Engineer: A methionine in a target loop meets both helices of the binder. It belongs to a DUF4469 domain-containing protein from Bacteroides, and our starting minibinder joins those helices with a long loop.

Target: MREAIAKTRVQILGEKTNSMYIAGSEDAATRAGDGSCTPSRNYVLNVRMLKIAGSDPSVGITLTSQSGSLIKLAADMIAVNNPSQLIILLPADLTAGTYELRVTTQYAGGGKALKTPRSMSKLITVGGDEPENPFE

Starting design: SSRELEELFWQWLMLNWDEFDRFMARGMADVPEEYEETEEMQRREQNLMLRFLEQNWDEFMRFVRRVLAARQ

Predicted structure:
Amino acid sequence: MREAIAKTRVQILGEKTNSMYIAGSEDAATRAGDGSCTPSRNYVLNVRMLKIAGSDPSVGITLTSQSGSLIKLAADMIAVNNPSQLIILLPADLTAGTYELRVTTQYAGGGKALKTPRSMSKLITVGGDEPENPFE
Amino acid sequence: SSRELEELFWQWLMLNWDEFDRFMARGMADVPEEYEETEEMQRREQNLMLRFLEQNWDEFMRFVRRVLAARQ
Repeated sequence: MREAIAKTRVQILGEKTNSMYIAGSEDAATRAGDGSCTPSRNYVLNVRMLKIAGSDPSVGITLTSQSGSLIKLAADMIAVNNPSQLIILLPADLTAGTYELRVTTQYAGGGKALKTPRSMSKLITVGGDEPENPFE
Repeated sequence: SSRELEELFWQWLMLNWDEFDRFMARGMADVPEEYEETEEMQRREQNLMLRFLEQNWDEFMRFVRRVLAARQ
């Protein structure tokens, strides 16, 4: 029994050494899990202990473009907010390119809170090939 | 696969979140209401998750079998 549980611990947690991380993502519009995303559509983050919580001004979700332009999502752009899943509505005006999606929170389980917010980020991509226009 | 088992664990954990959160509160009773995240605290949190799984192993495995049977 203990050996089976220990083996399952490795299988469930893998090589992760912390309790907070982004485990995966999905573009709700395309179902792609490769970090591609669609403006004006939901983007699903499979997370571990990354519920958005706390009063620190840095708490929330930001998108930073390669040029350094930063958008902080309004609270109503976060449709699902729990420790294993975040679902956000991406702004309609995201231009094609790579963004750093950054999740910052003071959430801790067991009725506790983090004094200093913790963050995790991932790269996401908007767009890709423009449709061919026969009159280009 | 280990990725599938990890996903099922988190699905099961969310279905049992209130019980798990109370379990964590008991295991963190000596921790301040606000604390700094350290490597020691991260290991403690992971160990609490695994202890919860250990104490509820039969319930977790029933959940896994139920989900896998439903996918057929």

Analyst: The structures and every gain or loss in binding are computed, with no measurement to confirm them. Each variant is compared with the working design, initially this one.

Engineer: What does E7R+F9M+Y35S+E36I do?

Analyst: It is predicted to bind much more weakly, with no reliable placement. Loop residue Y35 originally lies against target A108, K112 and L114, and E36 hydrogen-bonds to target T116. Losing the ring may matter, but the edits are inseparable.

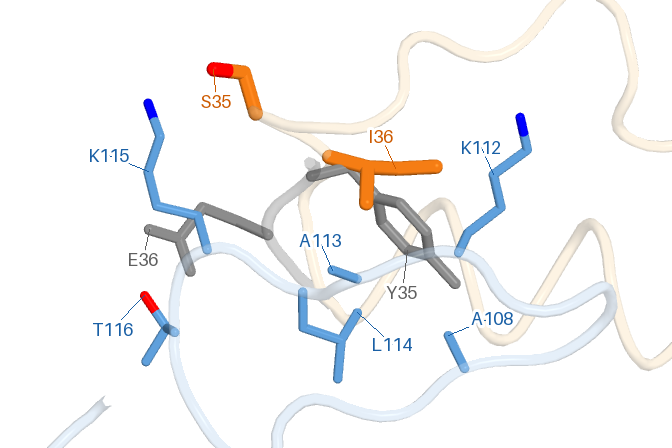
Y35S+E36I near target K112 through T116, with old side chains gray, new ones orange and target residues blue. These views use one predicted model apiece and draw its polar contacts as dashes; a bond that most other predictions lack is treated as absent in the text.

Engineer: And S2V+E7P+E34K+Q46E?

Analyst: Predicted binding is about unchanged. In helix 2, E46 trades a hydrogen bond to the target N18 backbone for contact with target T17. Loop residue K34 only grazes target K115, a like charge.

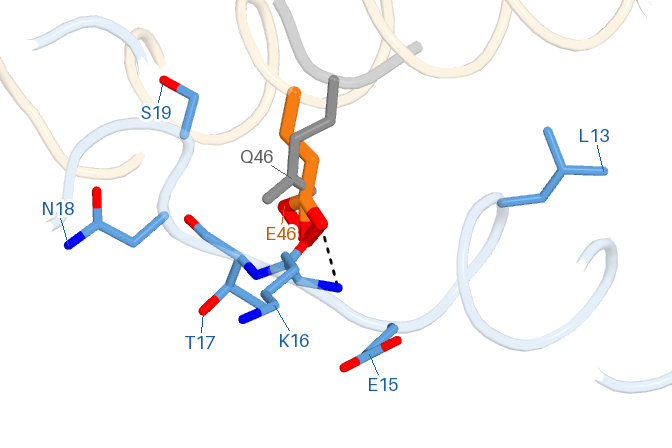
Q46E beside target T17, N18 and S19.

Engineer: What about W17I+E45N?

Analyst: It should bind about as tightly. Isoleucine keeps helix 1's nonpolar contact with target P83, while N45 in helix 2 gives up an apparently dispensable hydrogen bond to target S19.

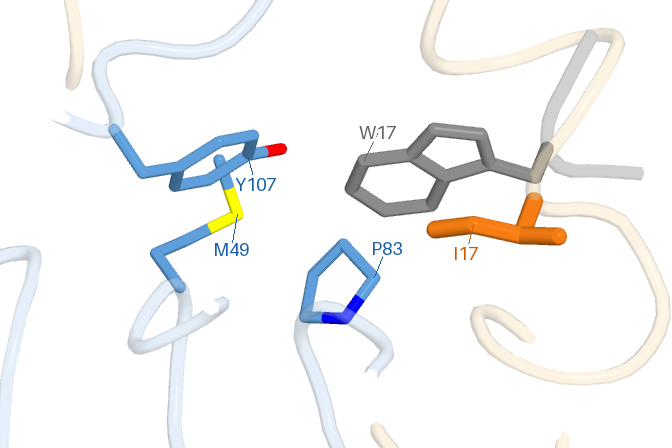
W17I near target M49, P83 and Y107.

Engineer: S2T+E6D, early in helix 1?

Analyst: No real change is predicted. T2 still meets target Q11. The shorter D6 loses the hydrogen bond to target Y21 and salt bridge to target R48, so neither seems essential.

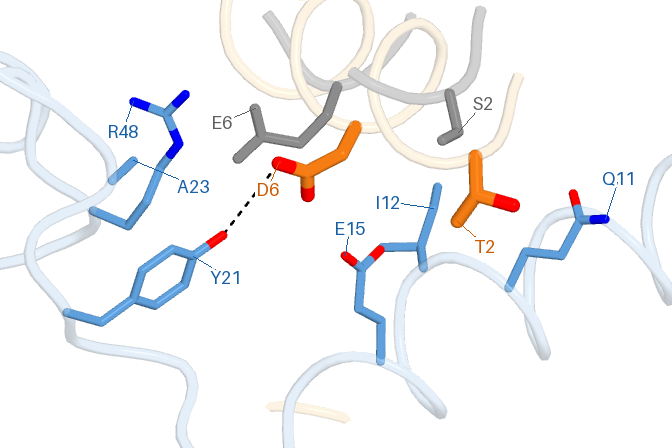
S2T+E6D near target Q11, Y21 and R48.

Engineer: How does F9Y+A25I+E36I+L53A fare?

Analyst: This variant is predicted to bind far more weakly. The binder shifts, loosening helix 1 from target Q11 and Y21. I36 makes backbone bonds to target A113 and K115 instead of bonding to target T116, suggesting that the loop slips.

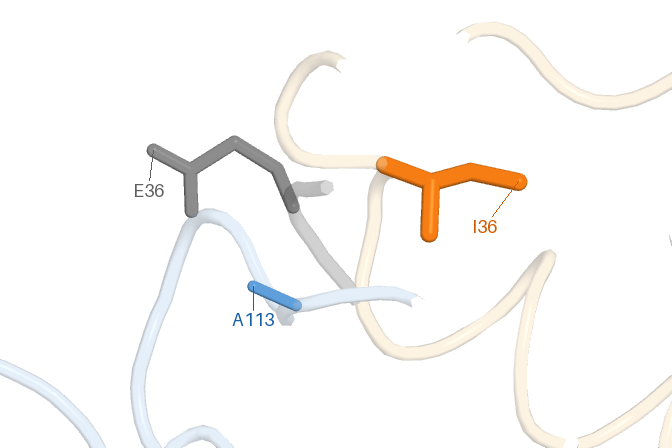
E36I near target A113, with the old binder superimposed on the new pose.

Engineer: W17F+E36D+E45N+W57E?

Analyst: Expected binding stays level, although the pose moves. F17 retains target P83. In helix 2, W57 covers target M1, I5 and T8, whereas glutamate keeps only target I5. The contacts don't explain this tolerance.

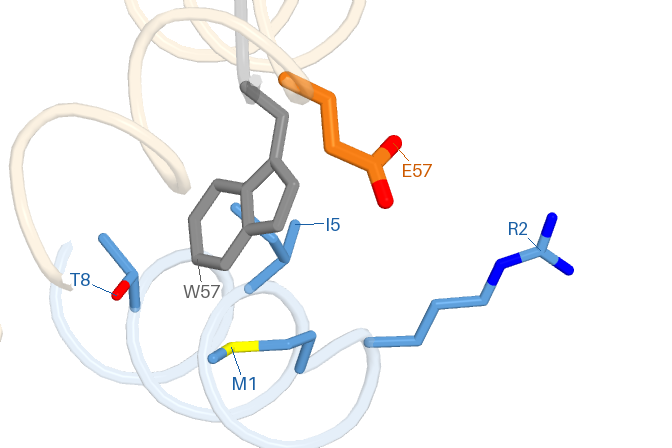
W57E beside target M1, I5 and T8.

Engineer: What happens with E34M+Q42A?

Analyst: It is predicted to bind much as before. Loop position 34 eases off target K115, and alanine in helix 2 no longer reaches target N18. Both original contacts look optional.

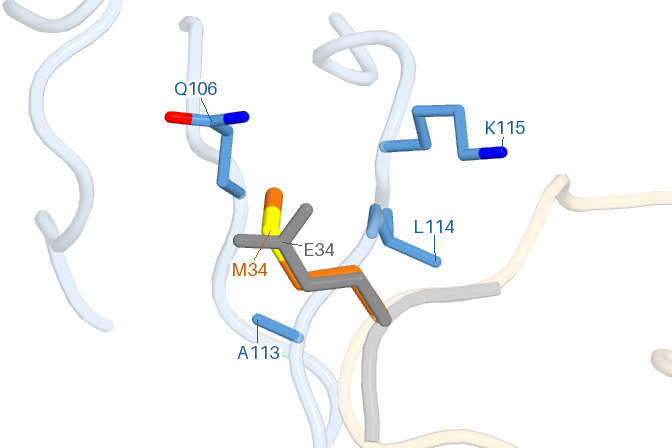
E34M near target Q106, L114 and K115.

Engineer: And F9L+W10Q+Y35R+M49L?

Analyst: Much weaker binding is predicted, without a dependable pose. Aromatic rings disappear from F9, against target I12, from W10, against target R48 and M49, and from Y35. Arginine near target K112 might also be repelled, but no cause is isolated.

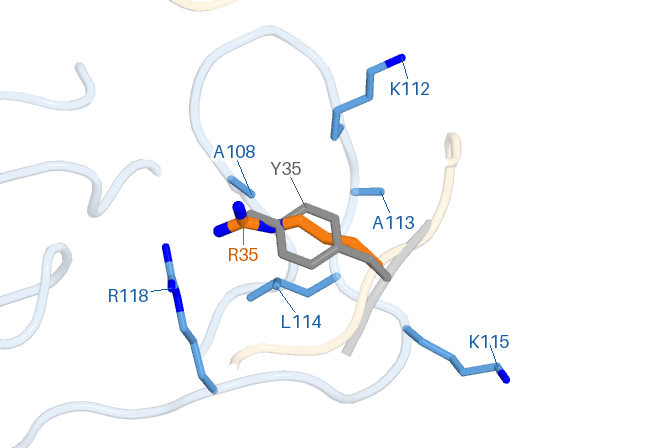
Y35R near target K112, L114 and K115.

Engineer: Q42N+L50M, both in helix 2?

Analyst: The pair is predicted to bind more tightly and becomes the working design. N42 keeps target N18 and adds a hydrogen bond to target R118. Flexible M50 retains target R9 and L13 while also reaching target I12, plausibly fitting that surface better. Either edit could be responsible.

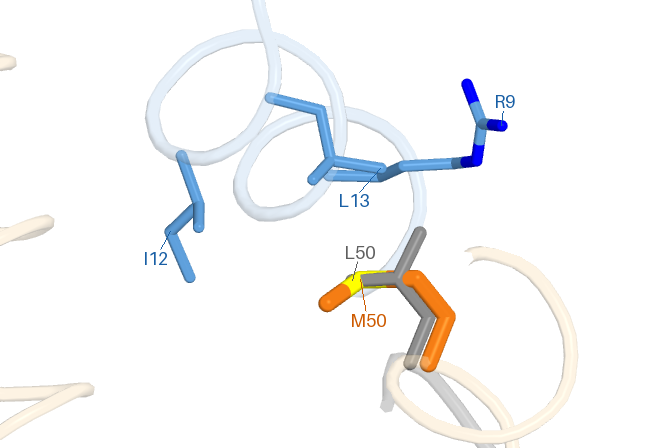
L50M against target R9, I12 and L13.

Engineer: What does E7A+A25S+N47S+M49Y add?

Analyst: Little, as predicted binding holds steady. In helix 2, Y49 exchanges contact with target M49 for a hydrogen bond to the target S19 backbone, perhaps an even trade. S25 in helix 1 still rests against target G110.

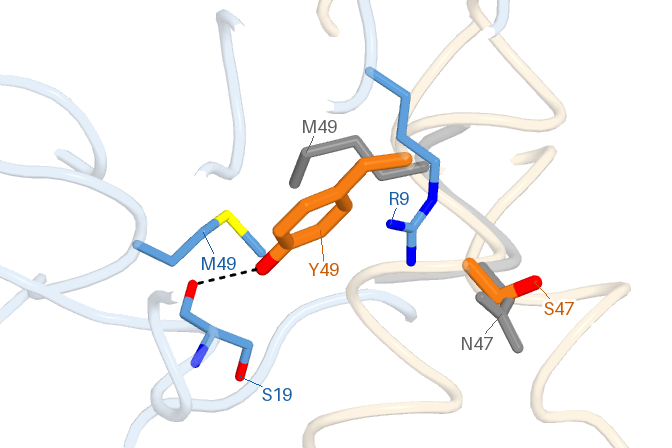
N47S+M49Y near target R9, S19 and M49.

Engineer: And A25S+E37D?

Analyst: That is predicted to bind more weakly. Loop residue E37 hydrogen-bonds to target N18 and forms a salt bridge with target R118, and aspartate holds neither. Since A25S was tolerated in the previous variant, the shorter reach is the likelier cause.

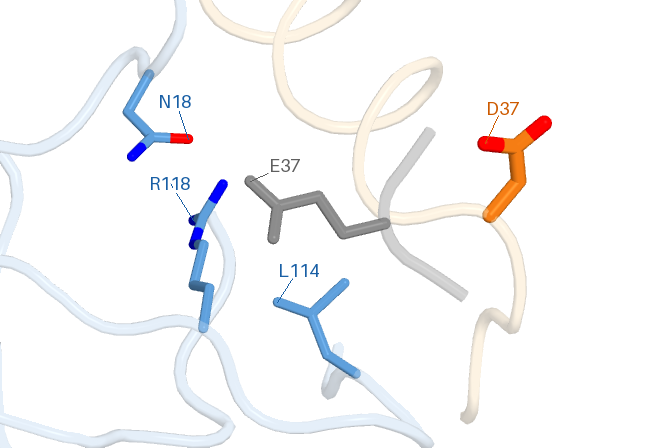
E37D near target N18, L114 and R118.

Engineer: S2Q+W10Y+E34W+N42Q?

Analyst: The prediction is weaker binding. Y10 in helix 1 leaves target M49 for target Y21, and Q42 loses target N18 and R118. W34 spreads along target A113 through K115, which apparently does not compensate.

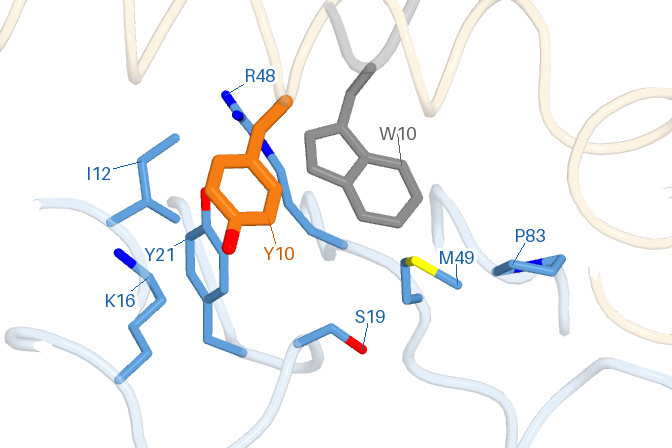
W10Y near target Y21, R48 and M49.

Engineer: What about W17F+M24L?

Analyst: Binding is expected to stay similar. Both helix 1 replacements remain hydrophobic and keep their partners: target M49 and P83 for F17, target G109 for L24.

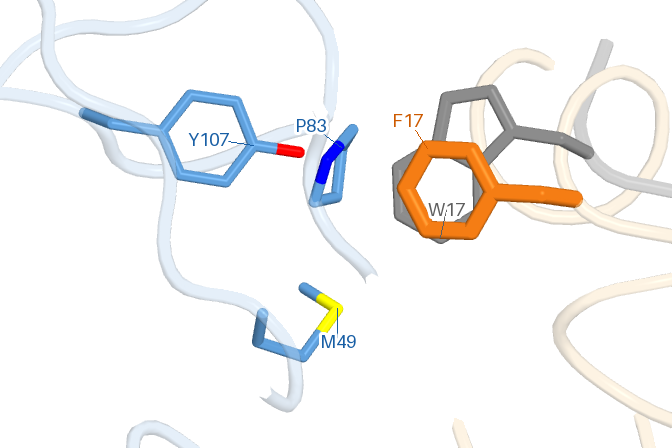
W17F beside target M49, P83 and Y107.

Engineer: E6Y+D21L?

Analyst: It is predicted to bind far more weakly, and its position is uncertain. Helix 1 loses the acids that bond to target Y21, R48 and the G110 backbone. Given the tolerance of E6D, I suspect bulk at position 6 or leucine's inability to replace D21's hydrogen bond.

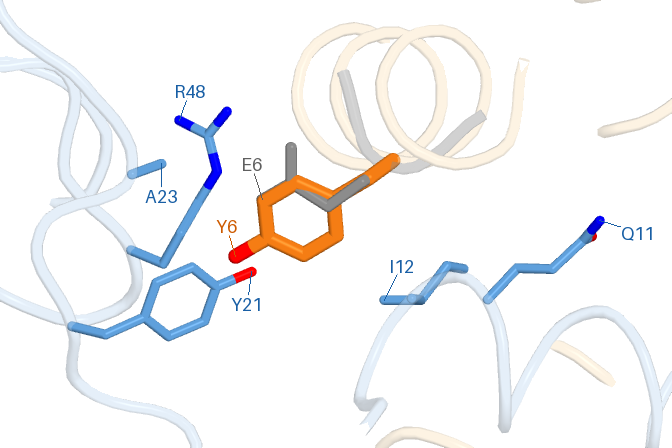
E6Y near target Y21 and R48, with the variant superimposed on the earlier pose.

Engineer: How about E6F+E7Q+E36D+E45K?

Analyst: Here the binder is predicted to hold more weakly. F6 abandons target Y21 and R48 for target E15 and T17, and K45 turns from target S19 and M49 to the target A108 backbone. A ring may suit position 6 poorly, though the charge reversal could contribute.

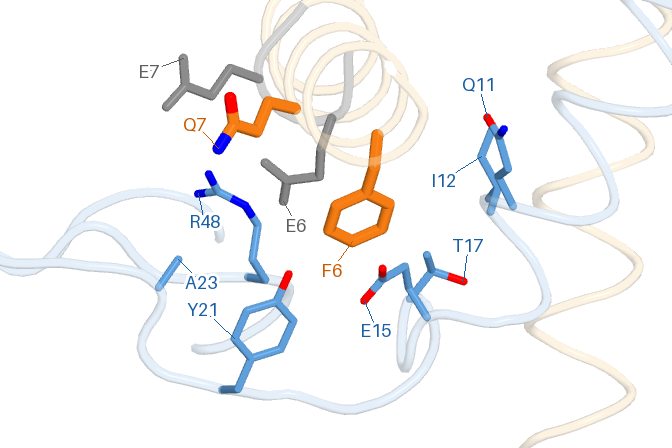
E6F+E7Q near target E15, T17, Y21 and R48.

Engineer: E7Y+A29Q+E33M+E37D?

Analyst: Predicted binding weakens. Loop residue M33 preserves the bond to target A113, which needs only backbone atoms. D37 again loses target N18 and R118, strengthening the suspicion that it is too short.

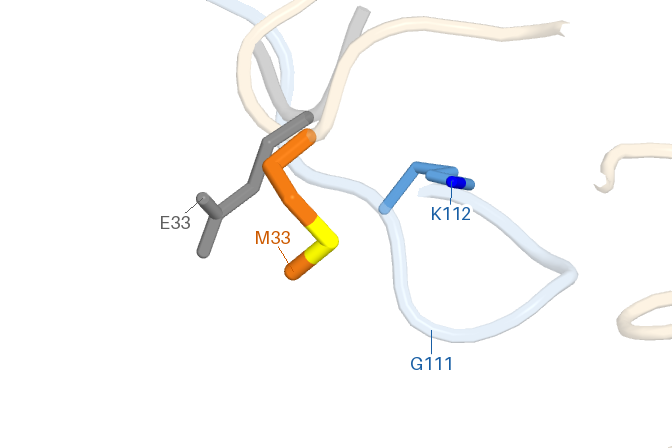
E33M near target G111 and K112.

Engineer: And E37Y+N42S+Q46E+N47E?

Analyst: This variant is predicted to bind more tightly and becomes the working design. Y37 gives up the salt bridge but nestles among target N18, M20, L114 and R118, hydrogen-bonding to target S19 and the target M20 backbone. Tyrosine offers both a broad face and a hydroxyl. In helix 2, S42 bonds to the target S19 backbone, E46 lies against target L13 and S19, and E47 gains a salt bridge to target R9. No edit earns sole credit.

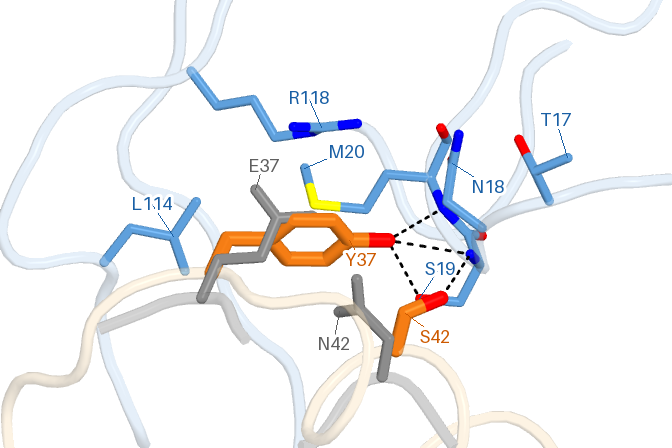
E37Y+N42S among target N18, S19, M20, L114 and R118.

Engineer: What does D21G+E45D+E47Y+D58S do?

Analyst: It is predicted to bind much more weakly, with no trustworthy pose. The edits remove D21's bond to target G110 and E47's pairing with target R9, and shorten E45 beside target S19. Glycine may also destabilize helix 1.

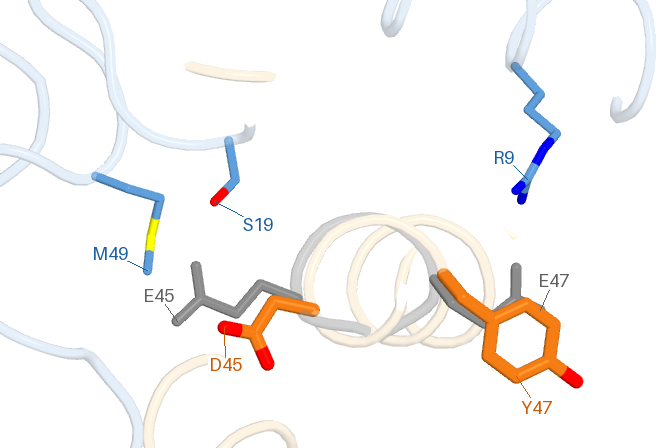
E45D+E47Y near target R9, S19 and M49, with the variant superimposed on the earlier pose.

Engineer: Which design is best overall?

Analyst: The one carrying E37Y+Q42S+Q46E+N47E+L50M relative to the start. It is predicted to bind far more tightly than the starting design, with a confidently modelled interface.

Final design: SSRELEELFWQWLMLNWDEFDRFMARGMADVPEEYEYTEEMSRREEELMMRFLEQNWDEFMRFVRRVLAARQ

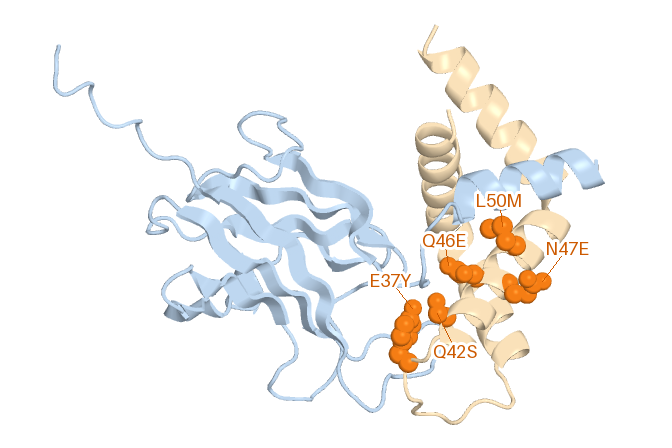
The final complex, with the target pale blue, the binder pale orange and side chains differing from the start as orange spheres.

Engineer: So what does this target want?

Analyst: The predictions favor hydrophobic cover: binder F9 and M50 against target I12, W10 against target R48 and M49, and a nonpolar residue at 17 against target P83. In the binder's loop, they favor backbone pairing with target A113 and K115, with tyrosines at 35 and 37 beside target L114. Polar support comes from binder D21 at target G110, S42 at target S19, and acids at 6 and 47 facing target R48 and R9.

They disfavor rings at binder position 6, aspartate at 37, isoleucine at 36, and replacing F9, W10, D21 or Y35. All those edits come in combinations, so the blame on each is inferred.